A nanobody against a bacterial GTP-binding protein

The starting design was a nanobody of 121 residues, modelled against a GTP-binding protein from the Terrabacteria group, possibly just one domain of it.

The target sequence: SMQYTFTTAIDRQLFYQFIMRLPDSVLRLKGFVTFRDLPEVTYEFQYAMGLPEYGIIDKEVPLTIVIIGESLDTNRLRNQLDMIQFT

The starting nanobody, numbered sequentially rather than by an antibody scheme: QVQLVETGGGLVQPGGSLRLSCAASGFTISDSIIGWARQVPGKGLEWVSYILGSGRIYYQDSVKGRFTISRDNAKSTVYLQMNSLKPEDTAVYYCATIPEMGSGLEPETSWGQGTQVTVSS

The two are predicted to dock like this:
């Protein structure tokens, strides 16, 4: 597995593109993100089969996602997440 | 089905006040994010203010201290009291709601038809 922590709110469409293009080696993704278009709202995402599920939490948590899979290309995934982080 | 109907827009002089109302039906407003976004012609939408299901409130920096959002759960209505209006507040104001839980990547936002607010001498 790997984890990645965003330091700020991120672009919603860039994050959705990342999720839609996850390689087959990724089995699960879960964690917390905040989007720039709703800065006081933190989403909890869980992806394991088919469609991701989400809910809003009303507490301050690290904006960390955890990616779980087999033979993960962690360098590529980290590079993609860095692009979201710094765009 | 979700429906949002805005009222209260109009023409007002700088420094004036308006109160927008959003009548909501088809969902429980205390269980959702609900609030106001605005669109200046030729620009994208921006959130002005919203209330989370928990009651926590957000205001855009440019309206803090001038605008007040409130929610009346019994009437299923959300209000935006706009004081000390400036010409830059001129926009179409939309009531909007976002579910707090769901599945899929894109939470479905529901929008009203909008109400024009014009601040001009």
């Amino acid at each position: 597995s790997m984890q990645y922590t965003f330091t700020t709110a991120i672009d919603r469409q860039l994050f959705y593109q990342f999720i839609m293009r996850l390689p087959d080696s990724v089995l699960r993704l879960k964690g917390f993100v905040t989007f720039r278009d709703l800065p006081e709202v933190t989403y909890e995402f869980q992806y394991a089969m088919g469609l991701p599920e989400y809910g809003i939490i009303d507490k301050e948590v690290p904006l960390t996602i955890v990616i779980i899979g087999e033979s993960l290309d962690t360098n590529r995934l980290r590079n993609q997440l860095d692009m979201i982080q710094f765009t | 089905q979700v429906q949002l109907v805005e009222t209260g827009g109009g023409l007002v002089q700088p420094g004036g006040s308006l109160r927008l109302s959003c009548a909501a039906s088809g969902f429980t407003i205390s269980d959702s994010i609900i609030g106001w976004a605005r669109q200046v012609p030729g620009k994208g939408l921006e959130w002005v203010s919203y209330i989370l299901g928990s009651g926590r409130i957000y205001y855009q920096d440019s309206v803090k201290g001038r605008f007040t959002i409130s929610r009346d759960n019994a009437k299923s209505t959300v209000y935006l009291q706009m004081n000390s209006l400036k010409p830059e507040d001129t926009a179409v104001y939309y009531c909007a709601t976002i579910p707090e839980m769901g599945s899929g990547l894109e939470p479905e936002t529901s929008w009203g038809q909008g109400t024009q607010v014009t601040v001009s001498s």

Its CDR3 lay along a target strand, with binder E100, G102 and G104 making backbone hydrogen bonds to target I56, Y54 and P52, and binder L105 reaching a nearby helix. CDR1, CDR2 and framework W47 covered the target's loop from L38 to V41. Every structure and outcome here was inferred from a prediction model, and none was measured. Each mutant was built on the template, meaning the best design up to that point.

We begin in CDR3 with P99L, where the proline grazed target Y54 and I56. The predicted verdict was detrimental. The model could not place the mutant reliably, perhaps because proline had held the loop in shape.

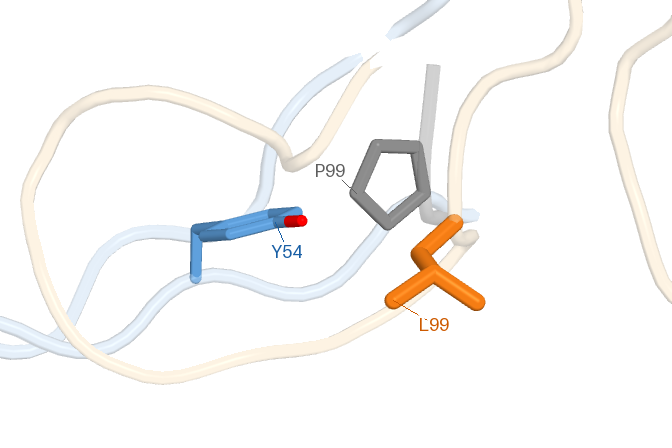
P99L near target Y54, with the old side chain gray, the new one orange and the target blue. In every panel, a dashed line is a polar contact in that particular model; the discussion ignores those that don't recur across predictions.

M101P replaced a CDR3 methionine that brushed target Y54 and G55. This mutant was predicted to be a badly compromised binder, with no dependable pose. Proline restricts the backbone and lacks an amide hydrogen, which probably disturbed the strand pairing on either side.

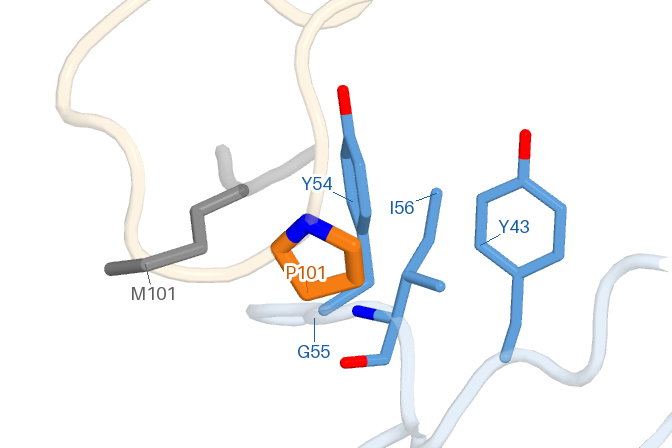
M101P, overlaid on the template's pose, with target Y43, Y54, G55 and I56.

In CDR2, S54R replaced a serine that hydrogen-bonded to target D58 and rested against it. Predicted binding dropped, and the pose became uncertain. Arginine can pair with aspartate, but may have been awkward to fit at such close range.

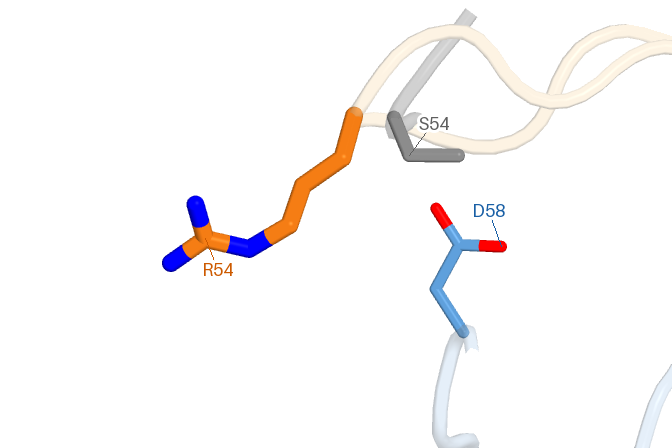
S54R beside target D58.

Y50N changed a CDR2 tyrosine that lay against target L38 and V41. The substitution greatly weakened the predicted association, leaving no convincing arrangement. A short, polar asparagine presumably could not cover those hydrophobic side chains.

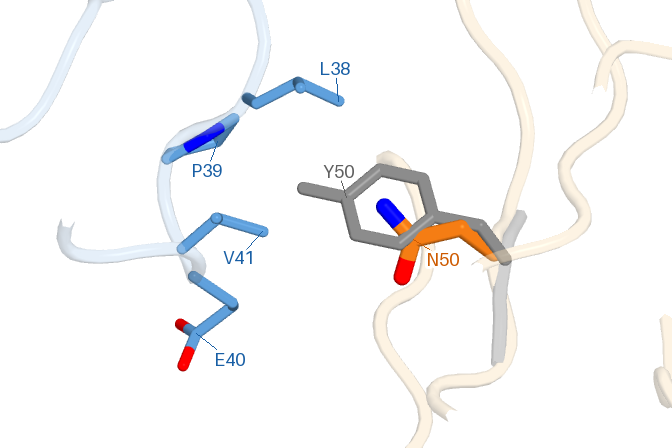
Y50N, overlaid on the template's pose, with target L38 through V41.

S54K returned to the serine bonded to target D58. The computed effect was inconsequential, so the serine stayed. Lysine kept the contact without the hydrogen bond. It was tolerated better than arginine, but neither positive residue brought a gain.

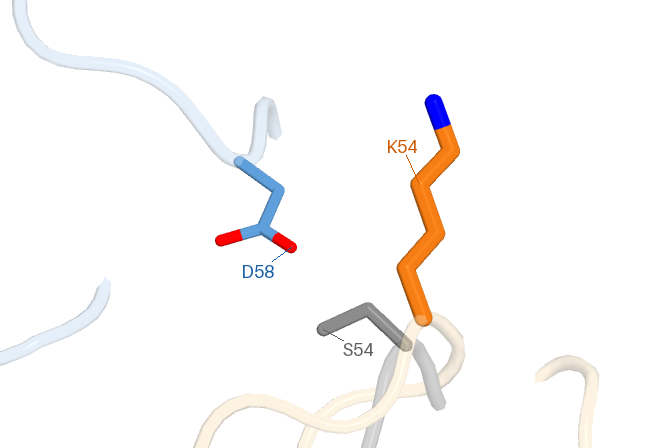
S54K beside target D58.

P107A altered a CDR3 proline nestled against target Y43 and Y54. The mutant behaved as a poorer binder in the model and had no well-defined position. Alanine likely gave up both loop stiffness and contact with the aromatic rings.

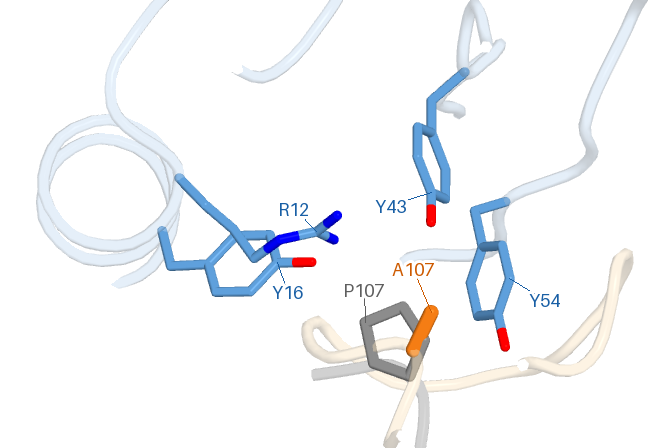
P107A with target R12, Y16, Y43 and Y54.

M101R revisited the methionine skimming target Y54 and G55. Predicted binding rose, and this became the template. Arginine touched those residues just as lightly, but contacts shifted nearby. Binder S103 met target L51, and binder L105 moved its backbone hydrogen bond from target Y16 to R12 and traded target M20 for F15. Binder P107 eased away from target Y43. No direct contact explained the gain.

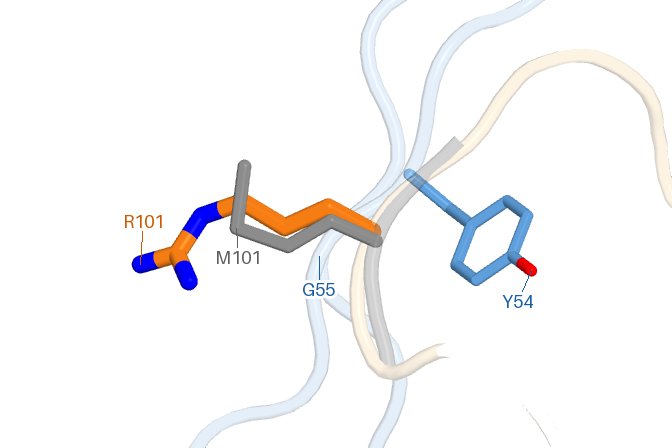
M101R near target Y54 and G55.

In CDR1, I33R replaced an isoleucine that had sat against target V41 and I56 in the starting design. It sharply weakened the predicted association, and no reliable complex emerged. Burying a long, charged side chain against that greasy patch was probably costly.

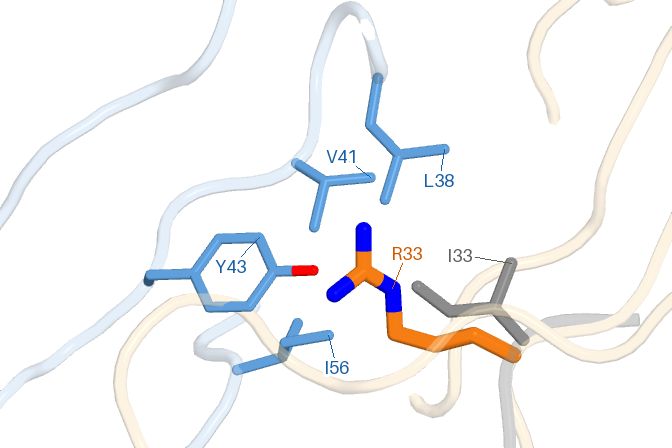
I33R, overlaid on the template's pose, with target L38, V41, Y43 and I56.

R101A trimmed the new arginine, with its light touch on target Y54 and G55. The prediction showed little difference, and arginine was retained. Alanine's backbone hydrogen-bonded to target Y54, while the neighboring contacts that M101R had shifted went back. Evidently neither the charge nor that rearrangement was essential.

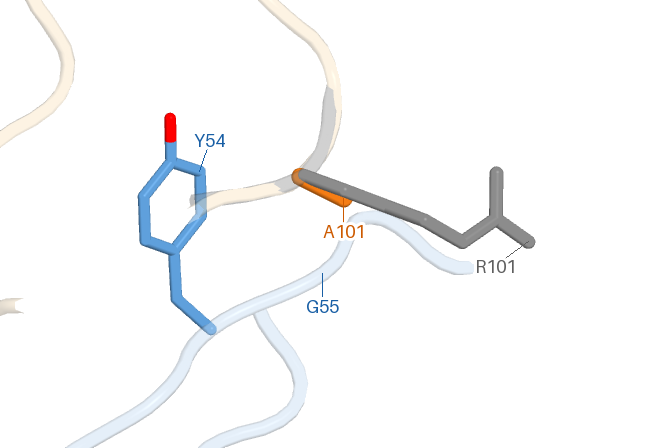
R101A near target Y54 and G55.

R101L put leucine at the same lightly contacting position. It was modelled as a weaker binder. Leucine still skimmed target Y54 and G55, and binder S103 lost target L51, though alanine had lost that contact harmlessly. Since methionine also trailed arginine, large hydrophobic groups may be poorly suited here.

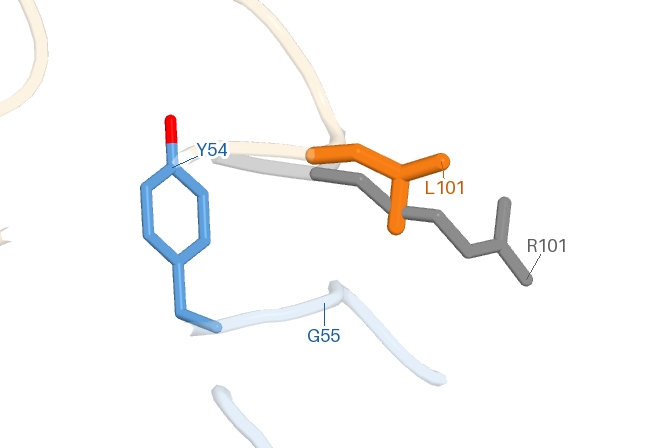
R101L near target Y54 and G55.

S103L changed the CDR3 serine resting on target L51. Expected binding stayed level, and the template was unchanged. Leucine leaned on target E53 instead, apparently exchanging one modest contact for another.

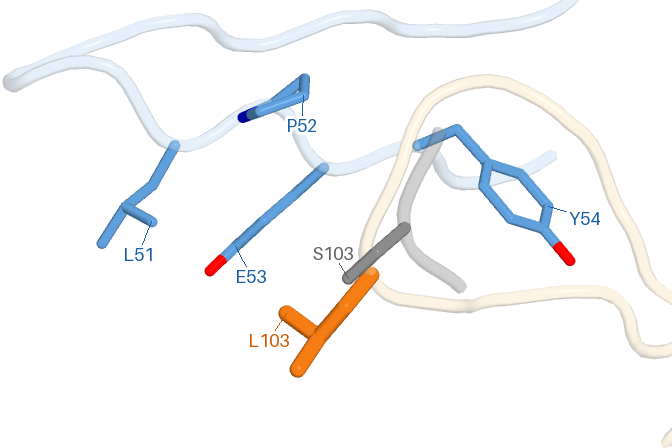
S103L with target L51, P52, E53 and Y54.

G102Y replaced the CDR3 glycine whose backbone paired with target Y54. It greatly strengthened the predicted association and was carried forward. Tyrosine kept the pairing, packed against target Y43 and Y54, and hydrogen-bonded to target R12. Binder L52 gained target V41, and binder L105 gained target R12 and Q13 while leaving F15. Binder S103 left target L51, and binder P99 lost a backbone bond to target Y54. The ring likely filled an aromatic niche that glycine had left empty.

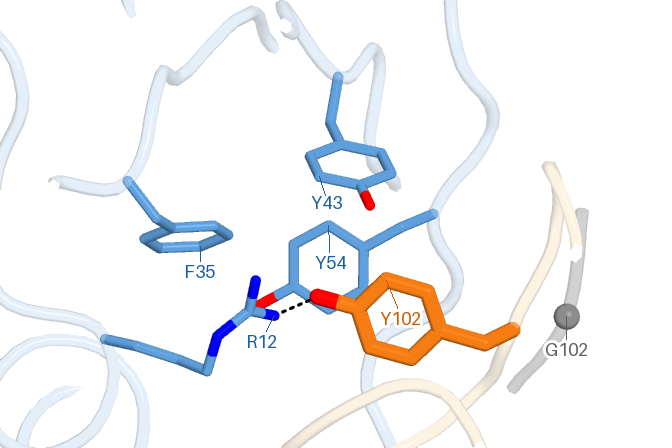
G102Y with target R12, F35, Y43 and Y54.

Y102N then replaced that tyrosine, which contacted target R12, Y43 and Y54. The predicted verdict was strongly detrimental, and the model found no trustworthy pose. Asparagine can form hydrogen bonds, so the result suggested that the ring's size and reach mattered.

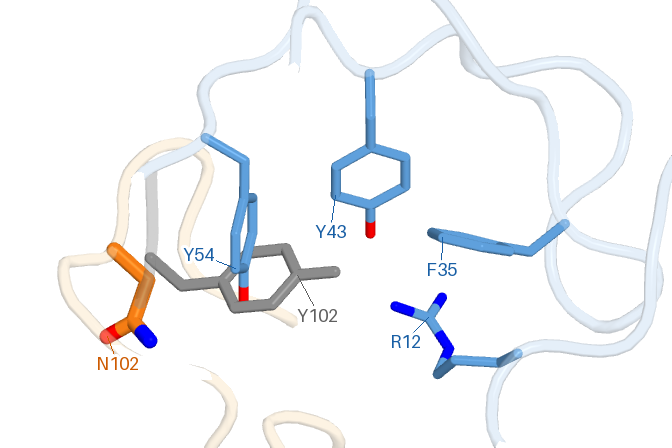
Y102N with target R12, F35, Y43 and Y54.

P107W changed a proline that by now only grazed target R12 and Y43. The mutant was predicted to be a much poorer binder, without a settled position. Smaller and larger replacements had both lost ground, which pointed to proline's role in shaping the loop.

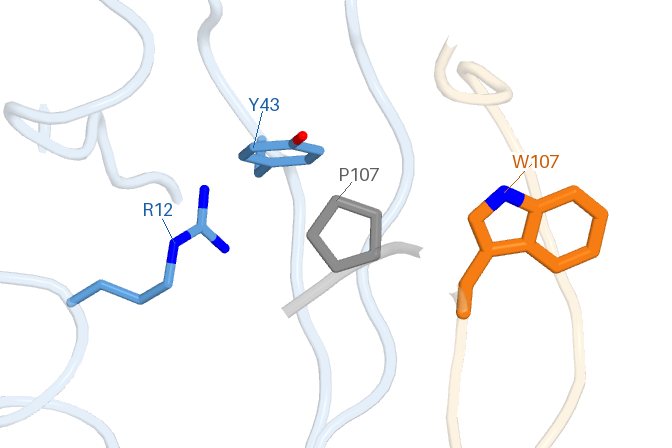
P107W, overlaid on the template's pose, with target R12 and Y43.

G104R replaced the CDR3 glycine paired with the backbone of target P52. Computed binding dropped steeply. That hydrogen bond vanished, and arginine only brushed target P52 and Y54. Farther off, binder I33 and S54 lost packing contacts, which new ones from binder L52 and R56 did not offset. The loop probably needed glycine's small size or backbone freedom.

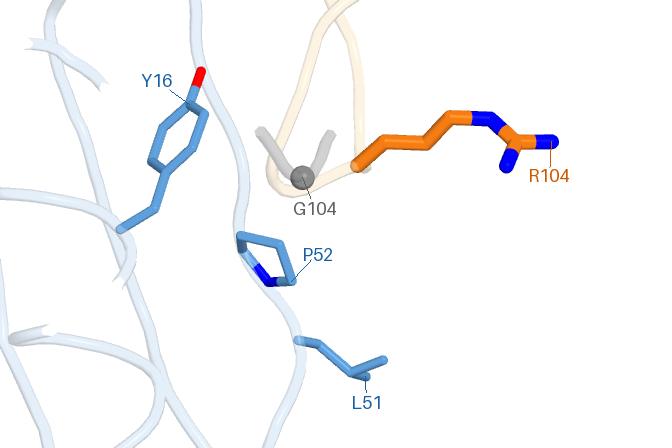
G104R with target Y16, L51 and P52.

In CDR2, R56Y replaced an arginine that had begun with salt bridges to target E40 and D58, but now bonded only to the backbone of D58. The substitution strengthened the predicted association and joined the template. Tyrosine lay against target E40 and hydrogen-bonded to it. Binder W47 gained a bond to the backbone of target D37, while binder L105 lost its bond to target R12. Combining packing with a polar contact plausibly served better than an unpaired charge.

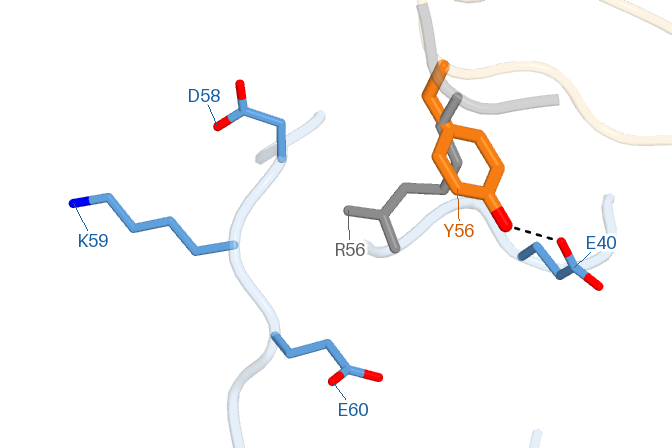
R56Y with target E40, D58, K59 and E60.

E100M changed the CDR3 glutamate that packed against target I56 and paired with its backbone. The modelled effect was severely detrimental. Methionine kept both contacts, and the only recorded loss was binder W47's bond to target D37. The contacts did not explain so large a drop, though the missing negative charge may have contributed.

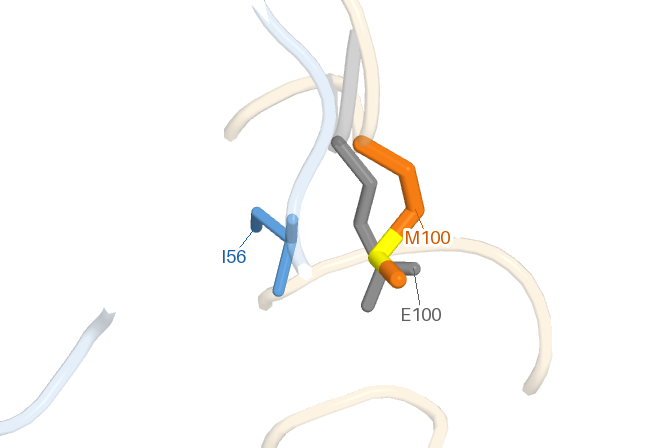
E100M beside target I56.

The best design therefore carried R56Y, M101R and G102Y. It had a confidently modelled interface and was predicted to bind far better than the start.

Its sequence: QVQLVETGGGLVQPGGSLRLSCAASGFTISDSIIGWARQVPGKGLEWVSYILGSGYIYYQDSVKGRFTISRDNAKSTVYLQMNSLKPEDTAVYYCATIPERYSGLEPETSWGQGTQVTVSS

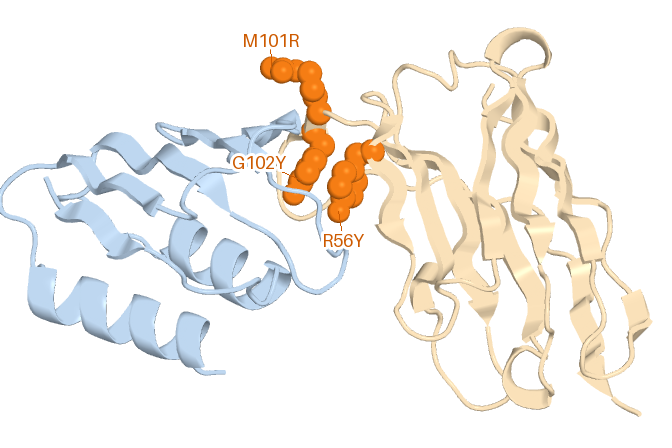
The final complex, with the target pale blue, the binder pale orange and the substituted side chains as orange spheres.

So what did this target want? The predictions favored a CDR3 paired with the backbone of target P52, Y54 and I56, with glutamate at binder position 100 and glycine at 104. The largest gain came from tyrosine at binder 102, its ring against target Y43 and Y54 and its hydroxyl within reach of target R12. They also favored hydrophobic cover for target L38, V41 and I56, supplied by binder I33 and Y50, and a tyrosine at binder 56 against target E40.

The predictions argued against charge at binder 33, a small polar residue at 50 or 102, and replacing the prolines at 99 and 107. Binder 101 did best with arginine or alanine and worst with proline. Binder 54 and 103 had some latitude, but positive charge beside target D58 earned nothing.